# Antibody Fv substitutions against a rosid nascent polypeptide-associated complex subunit alpha-like UBA domain-containing protein

Target: MSSLTAILLDRVLEGKIEGTISSSFWLVLTCTSLVLFGREKELAAVKINAADVDIIANKLELDRKVAERTLREHKGDAVAAIRSLLQ

Starting Fv, numbered sequentially along each chain: VH: DVQLVESGGGLVQPGGSRKLSCAASGFTFSSYGMHWVRQAPEMGLEWVAYIRYDGSIKYYGDTVKGRFTISRDNPKNTLFLQMTSLRSEDTAMYYCARVLRVGRKGVGGMDYWGQGTSVTVSS VL: NIMLTQSPSSLAVSAGERVTMSCKSTQSSNYIIQLLITRAWYQQKPGQSPKLLIYWYDTRYSGVPDRFTGSGSGTDFTLTINSVQPEDLAVYYCHQDFSPSTFGGGTKLEIK

Modelled complex:
Amino acid sequence: MSSLTAILLDRVLEGKIEGTISSSFWLVLTCTSLVLFGREKELAAVKINAADVDIIANKLELDRKVAERTLREHKGDAVAAIRSLLQ
Amino acid sequence: DVQLVESGGGLVQPGGSRKLSCAASGFTFSSYGMHWVRQAPEMGLEWVAYIRYDGSIKYYGDTVKGRFTISRDNPKNTLFLQMTSLRSEDTAMYYCARVLRVGRKGVGGMDYWGQGTSVTVSS
Amino acid sequence: NIMLTQSPSSLAVSAGERVTMSCKSTQSSNYIIQLLITRAWYQQKPGQSPKLLIYWYDTRYSGVPDRFTGSGSGTDFTLTINSVQPEDLAVYYCHQDFSPSTFGGGTKLEIK
């Protein structure tokens, strides 16, 4: 669940959005959640080389999960991922 | 101010052991990778060992692999080099050095060095 | 292992002259390692610890005078001092930062 979705849900649970939540508000929240879920599913399916993750994380002293996600965000392309991290 | 202070050097016999310390201050030690680098008298720099900021990864130079162990105690802001099976070739000034970080990445280069501690292996 | 060869081993110049020193490296067979390797230059004055001058091939470290310039790409890179000052008397080392890390043999700079 994204940080934005979690913030909105928390405000609803605390009663900070009073009354009936409009159909438009719920539609936006639902669509946002579906898009984010689809994005995460697509990223998880990206084929990556674990050795590339380890080399990148070790050299740049990054959390392995950060290196892994960056590599997935660049479709497993290590060159693109490294260029993004060095910016 | 960033400081690195090595200690624990001295005279040691061949085959002996010695543990060097590097006391760090003036920065968040646990966020930085660390190196040991040595310099024999009248010689150039030789990289000895590296340890990742969390201690999870260690690398050694070929000349010391199997004999030296790098370690760190992050709560105490201290880096160590345990040396065993010492040889005359290990006679050198030993420096600890900090990995340069740009943003939240270790980017190579060693931006702060200690003053060094001298180890003499007398045969 | 990546080997670094520095040249010249020593040189002597007059204050105000321009100096260029060279560092050549072998390549790693690993494509990702080769992409991630960066180069640095260090200055070691007599009786002192080394000091970082240049990292990432050509980026001056904080407080390093403008007269120091790093350049190069791939396996060939240089350190240039545009107008040498008396305080630049030192040995200069190139360095590659991937494990196992290596230093060049050094270039000794003397001021006449």

All structures and binding verdicts here came from computed predictions of the interface, with nothing measured.

## Step 1: light Y to T at position 31

Light Y31, in CDR-L1, had no assignable contacts because the starting design, the initial baseline, could not be docked reliably. Threonine was predicted to be neutral. It only grazed target V79, and the substitution was dropped.

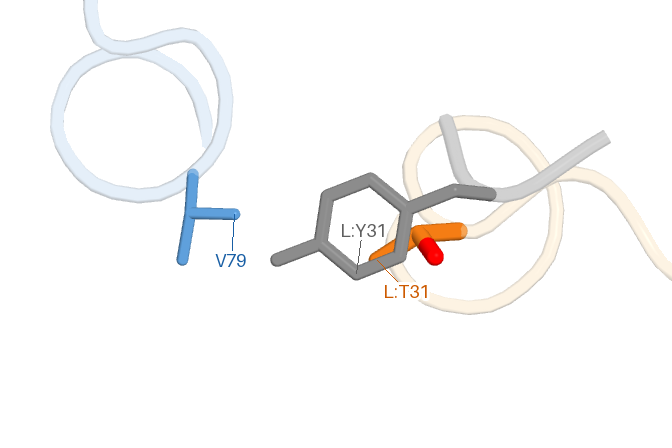
Light Y to T at position 31 near target V79, with the old side chain gray, the new one orange and target residues blue. Dashes in these pictures mark polar contacts in a single prediction; only those that persist from model to model count as bonds in the text.

## Step 2: heavy K to V at position 105

This replaced a CDR-H3 lysine whose partners were likewise unknown. Predicted affinity hardly moved, and the baseline stayed. Valine did rest against target L60, a sensible hydrophobic pairing that was apparently insufficient alone.

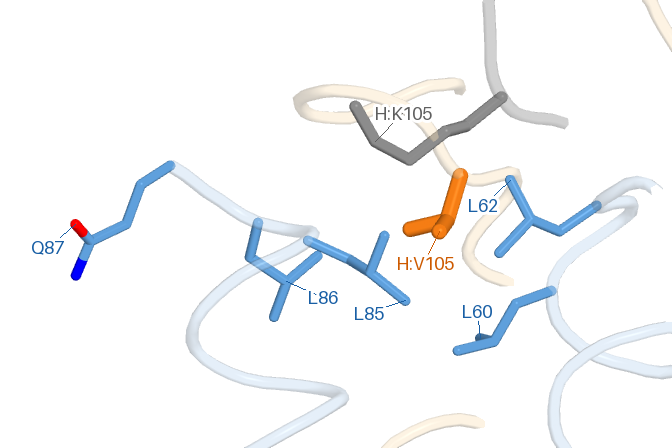
Heavy K to V at position 105, with target L60, L62 and L85.

## Step 3: light L to M at position 35

Light L35, in CDR-L1, also had no established contacts. The longer, more flexible methionine was expected to hurt. The complex remained unresolved, leaving the cause unclear.

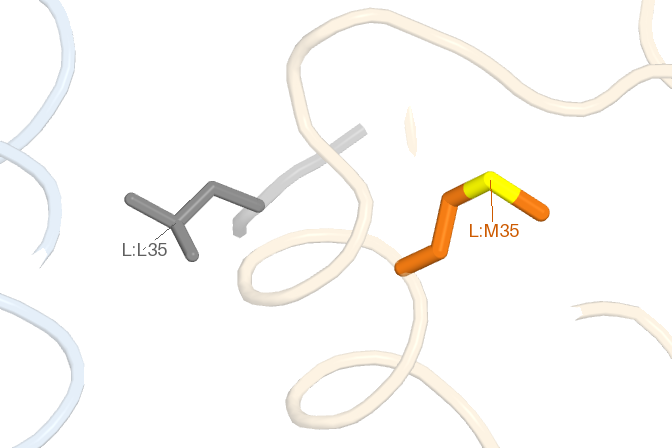
Light L to M at position 35, with the old binder overlaid on the new pose and no target residue close enough to draw.

## Step 4: heavy R to S at position 52

Serine removed the charge and reach of heavy R52, a CDR-H2 residue with no known partner yet. The variant was inferior by the score, with no trustworthy binding mode to explain why.

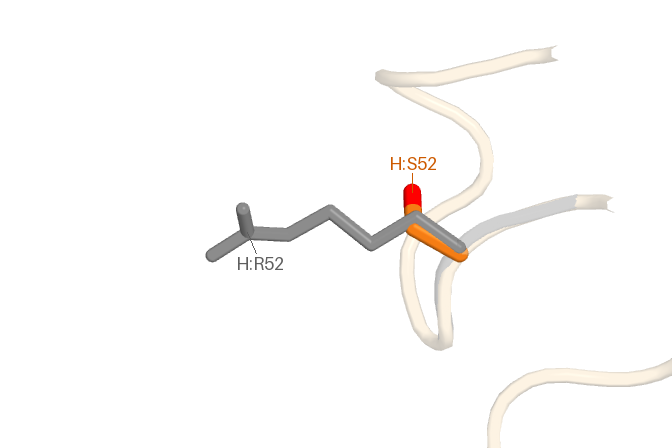
Heavy R to S at position 52, with the old binder overlaid on the new pose and no target residue within drawing range.

## Step 5: light I to T at position 32, L to N at 35, L to I at 36

These hydrophobic CDR-L1 residues had no defined contacts. Making two polar and reshaping the third was predicted to be deleterious. Placement stayed uncertain, and no single substitution could be blamed.

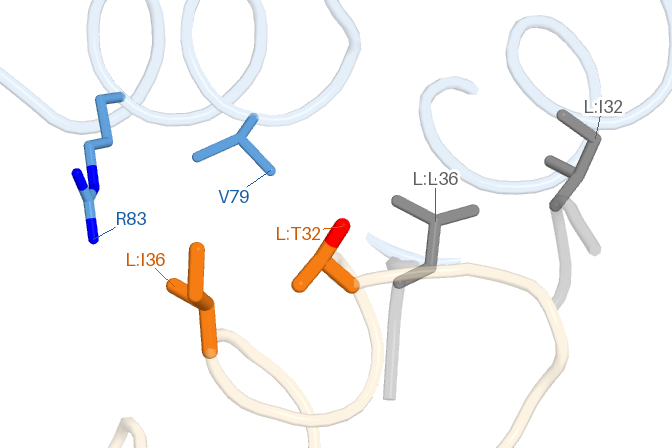
Light L to I at position 36 and I to T at 32, overlaid near target V79 and R83.

## Step 6: light Y to S at position 31

Light Y31, still without assigned partners, became serine. Predicted affinity was essentially unchanged, so the baseline remained. Serine made no lasting target contact, and together with the threonine result this suggested that the ring was dispensable.

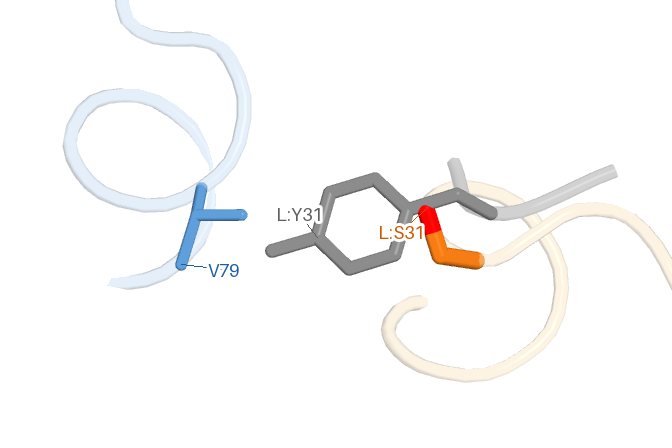
Light Y to S at position 31 near target V79.

## Step 7: heavy G to P at position 106

Heavy G106, in CDR-H3, had no reliable contacts either. With proline the Fv was less likely to bind, by the model. No dependable complex emerged, though proline's rigidity and missing backbone NH could have mattered.

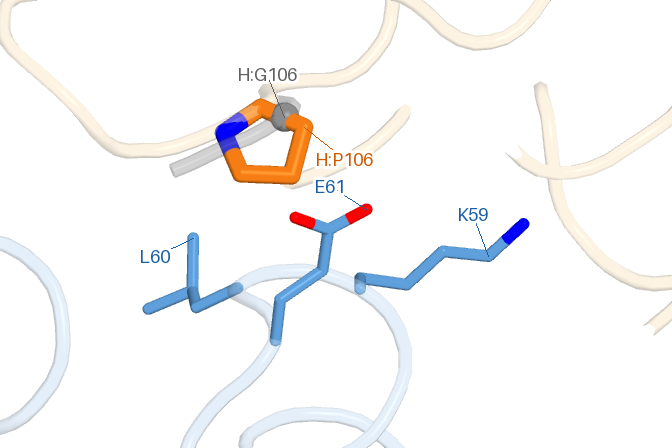
Heavy G to P at position 106, overlaid near target K59, L60 and E61.

## Step 8: heavy K to V at position 105, light Y to S at 31, light R to Y at 39

Two earlier substitutions were combined with another in CDR-L1, all at residues without established contacts. Predicted affinity increased greatly, and this became the baseline.

Heavy V105 lay against target L60 and L62, where a nonpolar side chain plausibly fitted better than lysine. Light S31 and Y39 had no persistent target contacts. Since the first two substitutions had been neutral separately, Y39 may have helped shape the loop, but it was never tested alone and the credit belonged to the combination.

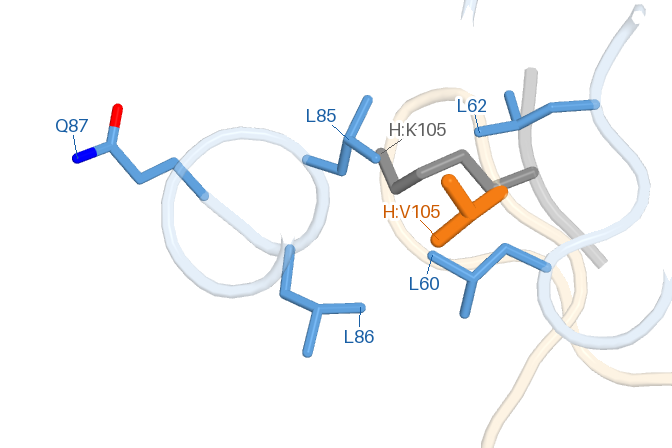
Heavy K to V at position 105 among target L60, L62, L85 and L86.

## Step 9: heavy V to A at position 107

Heavy V107, in CDR-H3, had packed against target L60. Alanine was superior by the score and was carried forward.

It only brushed target K59 and L60, but the backbone of heavy G33 gained a hydrogen bond to target E61. Heavy V105 traded target L62 for L85, and light I32 left target D52. The smaller side chain probably let the loops settle differently.

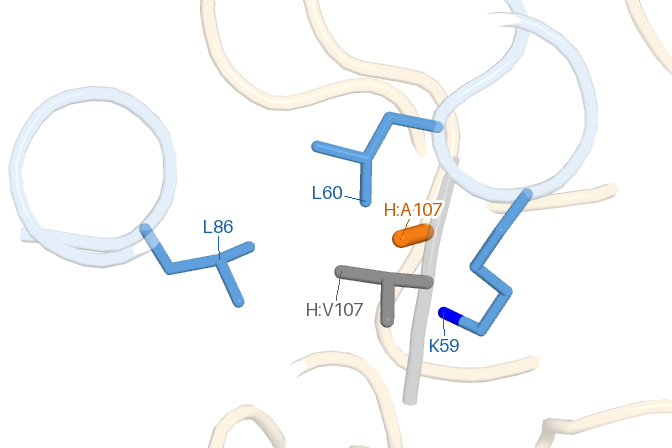
Heavy V to A at position 107 beside target K59, L60 and L86.

## Step 10: heavy Y to Q at position 50, heavy R to Y at 52, light I to L at 32

In CDR-H2, heavy Y50 had hydrogen-bonded to and packed against target E61, while heavy R52 bonded to the backbone of target A57 and L62. Light I32 had touched target A78 and I82.

The set was expected to hurt badly, and the model no longer placed the Fv reliably. Disrupted hydrogen bonding was a plausible cause, though the effects were inseparable.

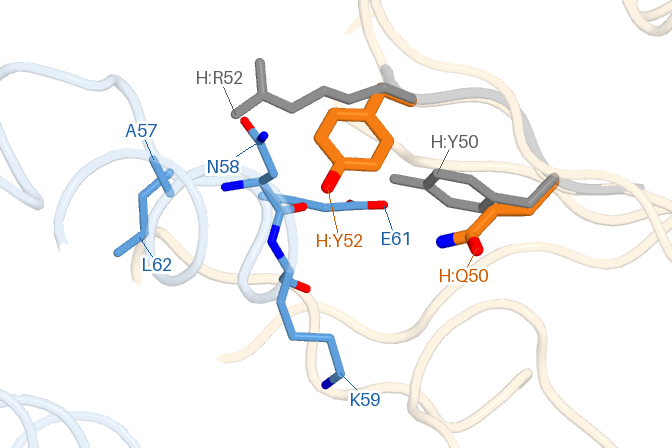
Heavy R to Y at position 52 and Y to Q at 50, overlaid on the earlier pose near target A57, E61 and L62.

## Step 11: heavy R to I at position 104

Heavy R104, in CDR-H3, had only skimmed target L60, E61, L62, V66 and L85. Isoleucine sharply decreased predicted affinity.

Heavy I104 and V105 both packed on target L62, and heavy R101 bonded to the target E61 backbone. However, heavy G33 lost its bond to E61, and light I33 left target I55. Arginine's length or charge may have supported the arrangement despite its faint contacts.

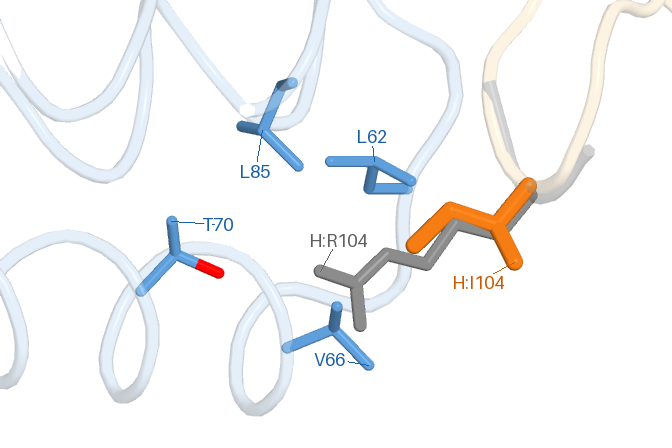
Heavy R to I at position 104 with target L62, V66 and L85.

## Step 12: heavy Y to I at position 53, heavy G to N at 106, light F to D at 98

Heavy Y53, in CDR-H2, had leaned on target E61, heavy G106 had shared a main-chain hydrogen bond with target L60, and light F98, in CDR-L3, had packed against target K59.

The variant was far less likely to bind, by the model, and its orientation became uncertain. Losing the rings or crowding the close backbone approach could each have contributed.

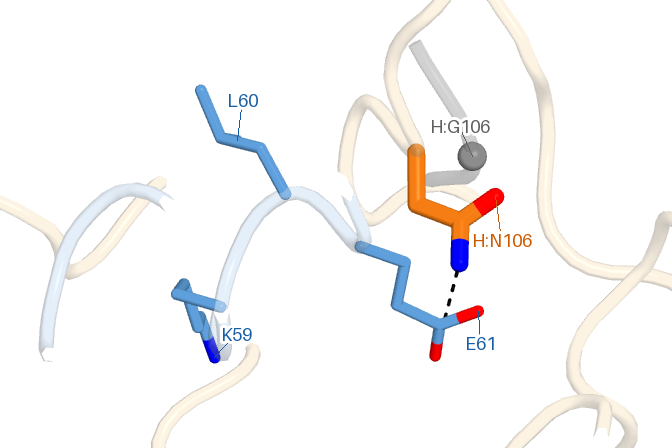
Heavy G to N at position 106 near target K59, L60 and E61.

## Step 13: light F to T at position 98

Here light F98, lying against target K59, was changed alone. Threonine was predicted to be strongly deleterious.

It scarcely reached K59, while light I32 shifted from target A78 to D52 and I55. A broad ring can cover lysine's hydrocarbon stem, which threonine was probably too small to do.

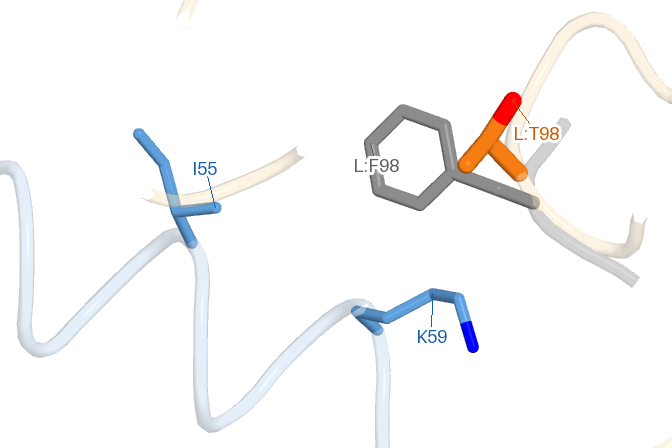
Light F to T at position 98 with target I55 and K59.

## Step 14: heavy R to N at position 52, V to P at 99, A to Y at 107

Heavy R52 had bonded to the backbone of target A57 and L62. In CDR-H3, heavy V99 had packed on target E61, and heavy A107 had grazed target K59 and L60.

Predicted affinity decreased steeply, leaving no credible complex. Shorter reach at 52, a constrained backbone at 99 and bulk at 107 were all possible causes.

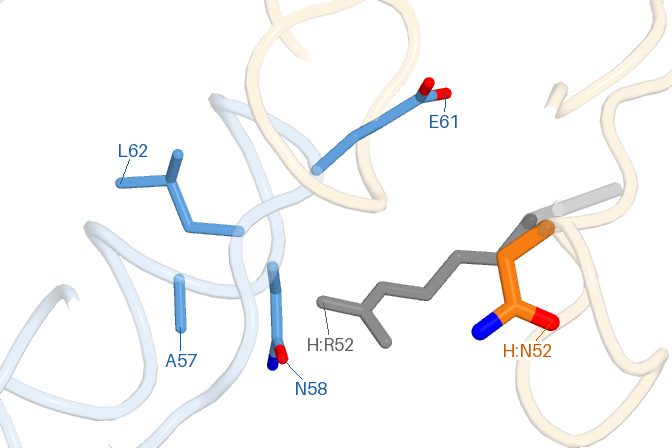
Heavy R to N at position 52, overlaid on the earlier pose near target A57, N58, E61 and L62.

## Step 15: heavy V to H at position 105, light D to N at 97, light F to L at 98

Heavy V105 had sat against target L60 and L85. In CDR-L3, light D97 had formed a salt bridge with target K59, against which light F98 packed.

This combination was markedly inferior by the score and could not be docked with confidence. Putting a polar ring among leucines while removing K59's charged and aromatic partners may have weakened both sites.

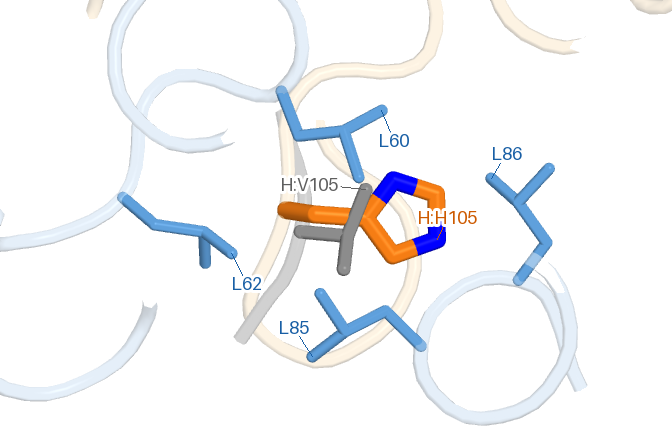
Heavy V to H at position 105 among target L60, L62, L85 and L86.

## Step 16: heavy R to Q at position 52, light L to I at 36, light F to L at 98

Light L36 had nestled among target I55, K59, L60 and I82, with its backbone hydrogen-bonded to K59. Heavy R52 had held the target backbone, and light F98 had covered K59.

Together the substitutions were expected to hurt severely, and no reliable placement survived. Even isoleucine's different branching might have fitted poorly, but its effect was not isolated.

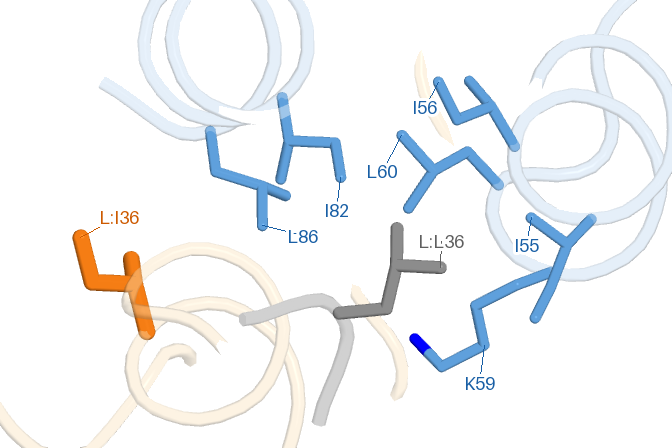
Light L to I at position 36, overlaid on the earlier pose among target I55, K59, L60 and I82.

## Step 17: light L to A at position 35

Light L35 had packed against target V79 and I82. Alanine was predicted to be highly beneficial and became the baseline.

It kept both contacts, while light W56 in CDR-L2 gained target Q87 and light I33 left target I55. A methyl group probably allowed a closer approach to this helix, consistent with the poorer prediction for methionine earlier.

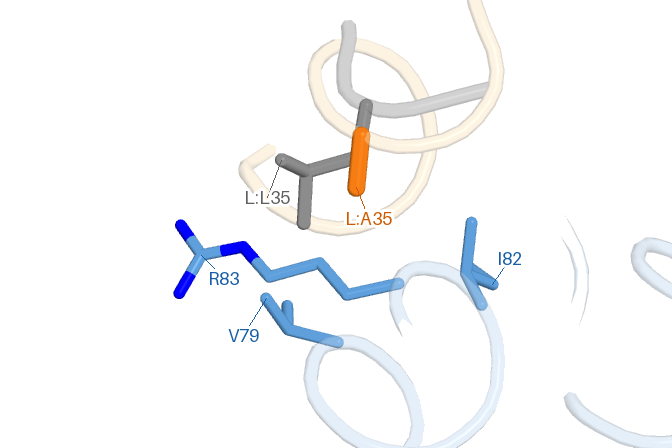
Light L to A at position 35 beside target V79, I82 and R83.

## What the predictions favor for this target

The best design came from step 17, with a confidently modelled interface and far higher predicted affinity than the start. It carried heavy V105 and A107, plus light S31, A35 and Y39.

Final Fv: VH: DVQLVESGGGLVQPGGSRKLSCAASGFTFSSYGMHWVRQAPEMGLEWVAYIRYDGSIKYYGDTVKGRFTISRDNPKNTLFLQMTSLRSEDTAMYYCARVLRVGRVGAGGMDYWGQGTSVTVSS VL: NIMLTQSPSSLAVSAGERVTMSCKSTQSSNSIIQALITYAWYQQKPGQSPKLLIYWYDTRYSGVPDRFTGSGSGTDFTLTINSVQPEDLAVYYCHQDFSPSTFGGGTKLEIK

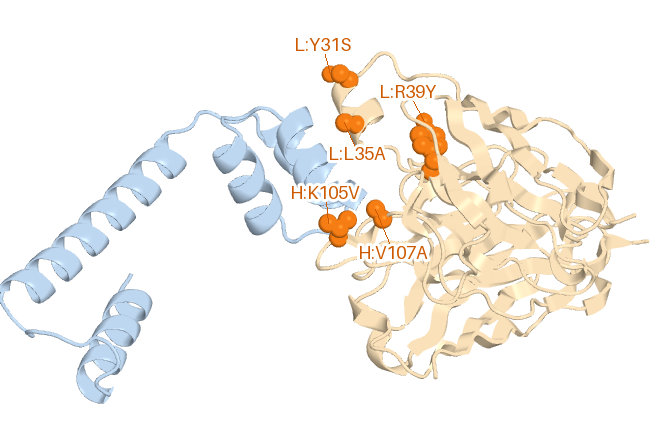
The final complex, with the target pale blue, the binder pale orange and side chains differing from the start as orange spheres.

The predictions favored polar partners around target A57 to L62. Target E61 took hydrogen bonds from heavy Y50 and the heavy G33 backbone, packing from heavy Y53 and a salt bridge from heavy R101. Heavy R52 and G106 bonded to the target backbone, while target K59 paired with acidic light D97 and aromatic light F98.

The hydrophobic surface suited modest nonpolar side chains: heavy V105 against target L60 and L85, light L36 among target I55, L60 and I82, and light A35 against target V79 and I82. Alanine also did best at heavy 107.

The predictions argued against bulk at light 35 and heavy 107, and against serine at heavy 52, isoleucine at heavy 104, proline at heavy 106 and threonine at light 98. Support for heavy Y50 and Y53 and light L36 and D97 was less direct, since they were only ever changed in combinations.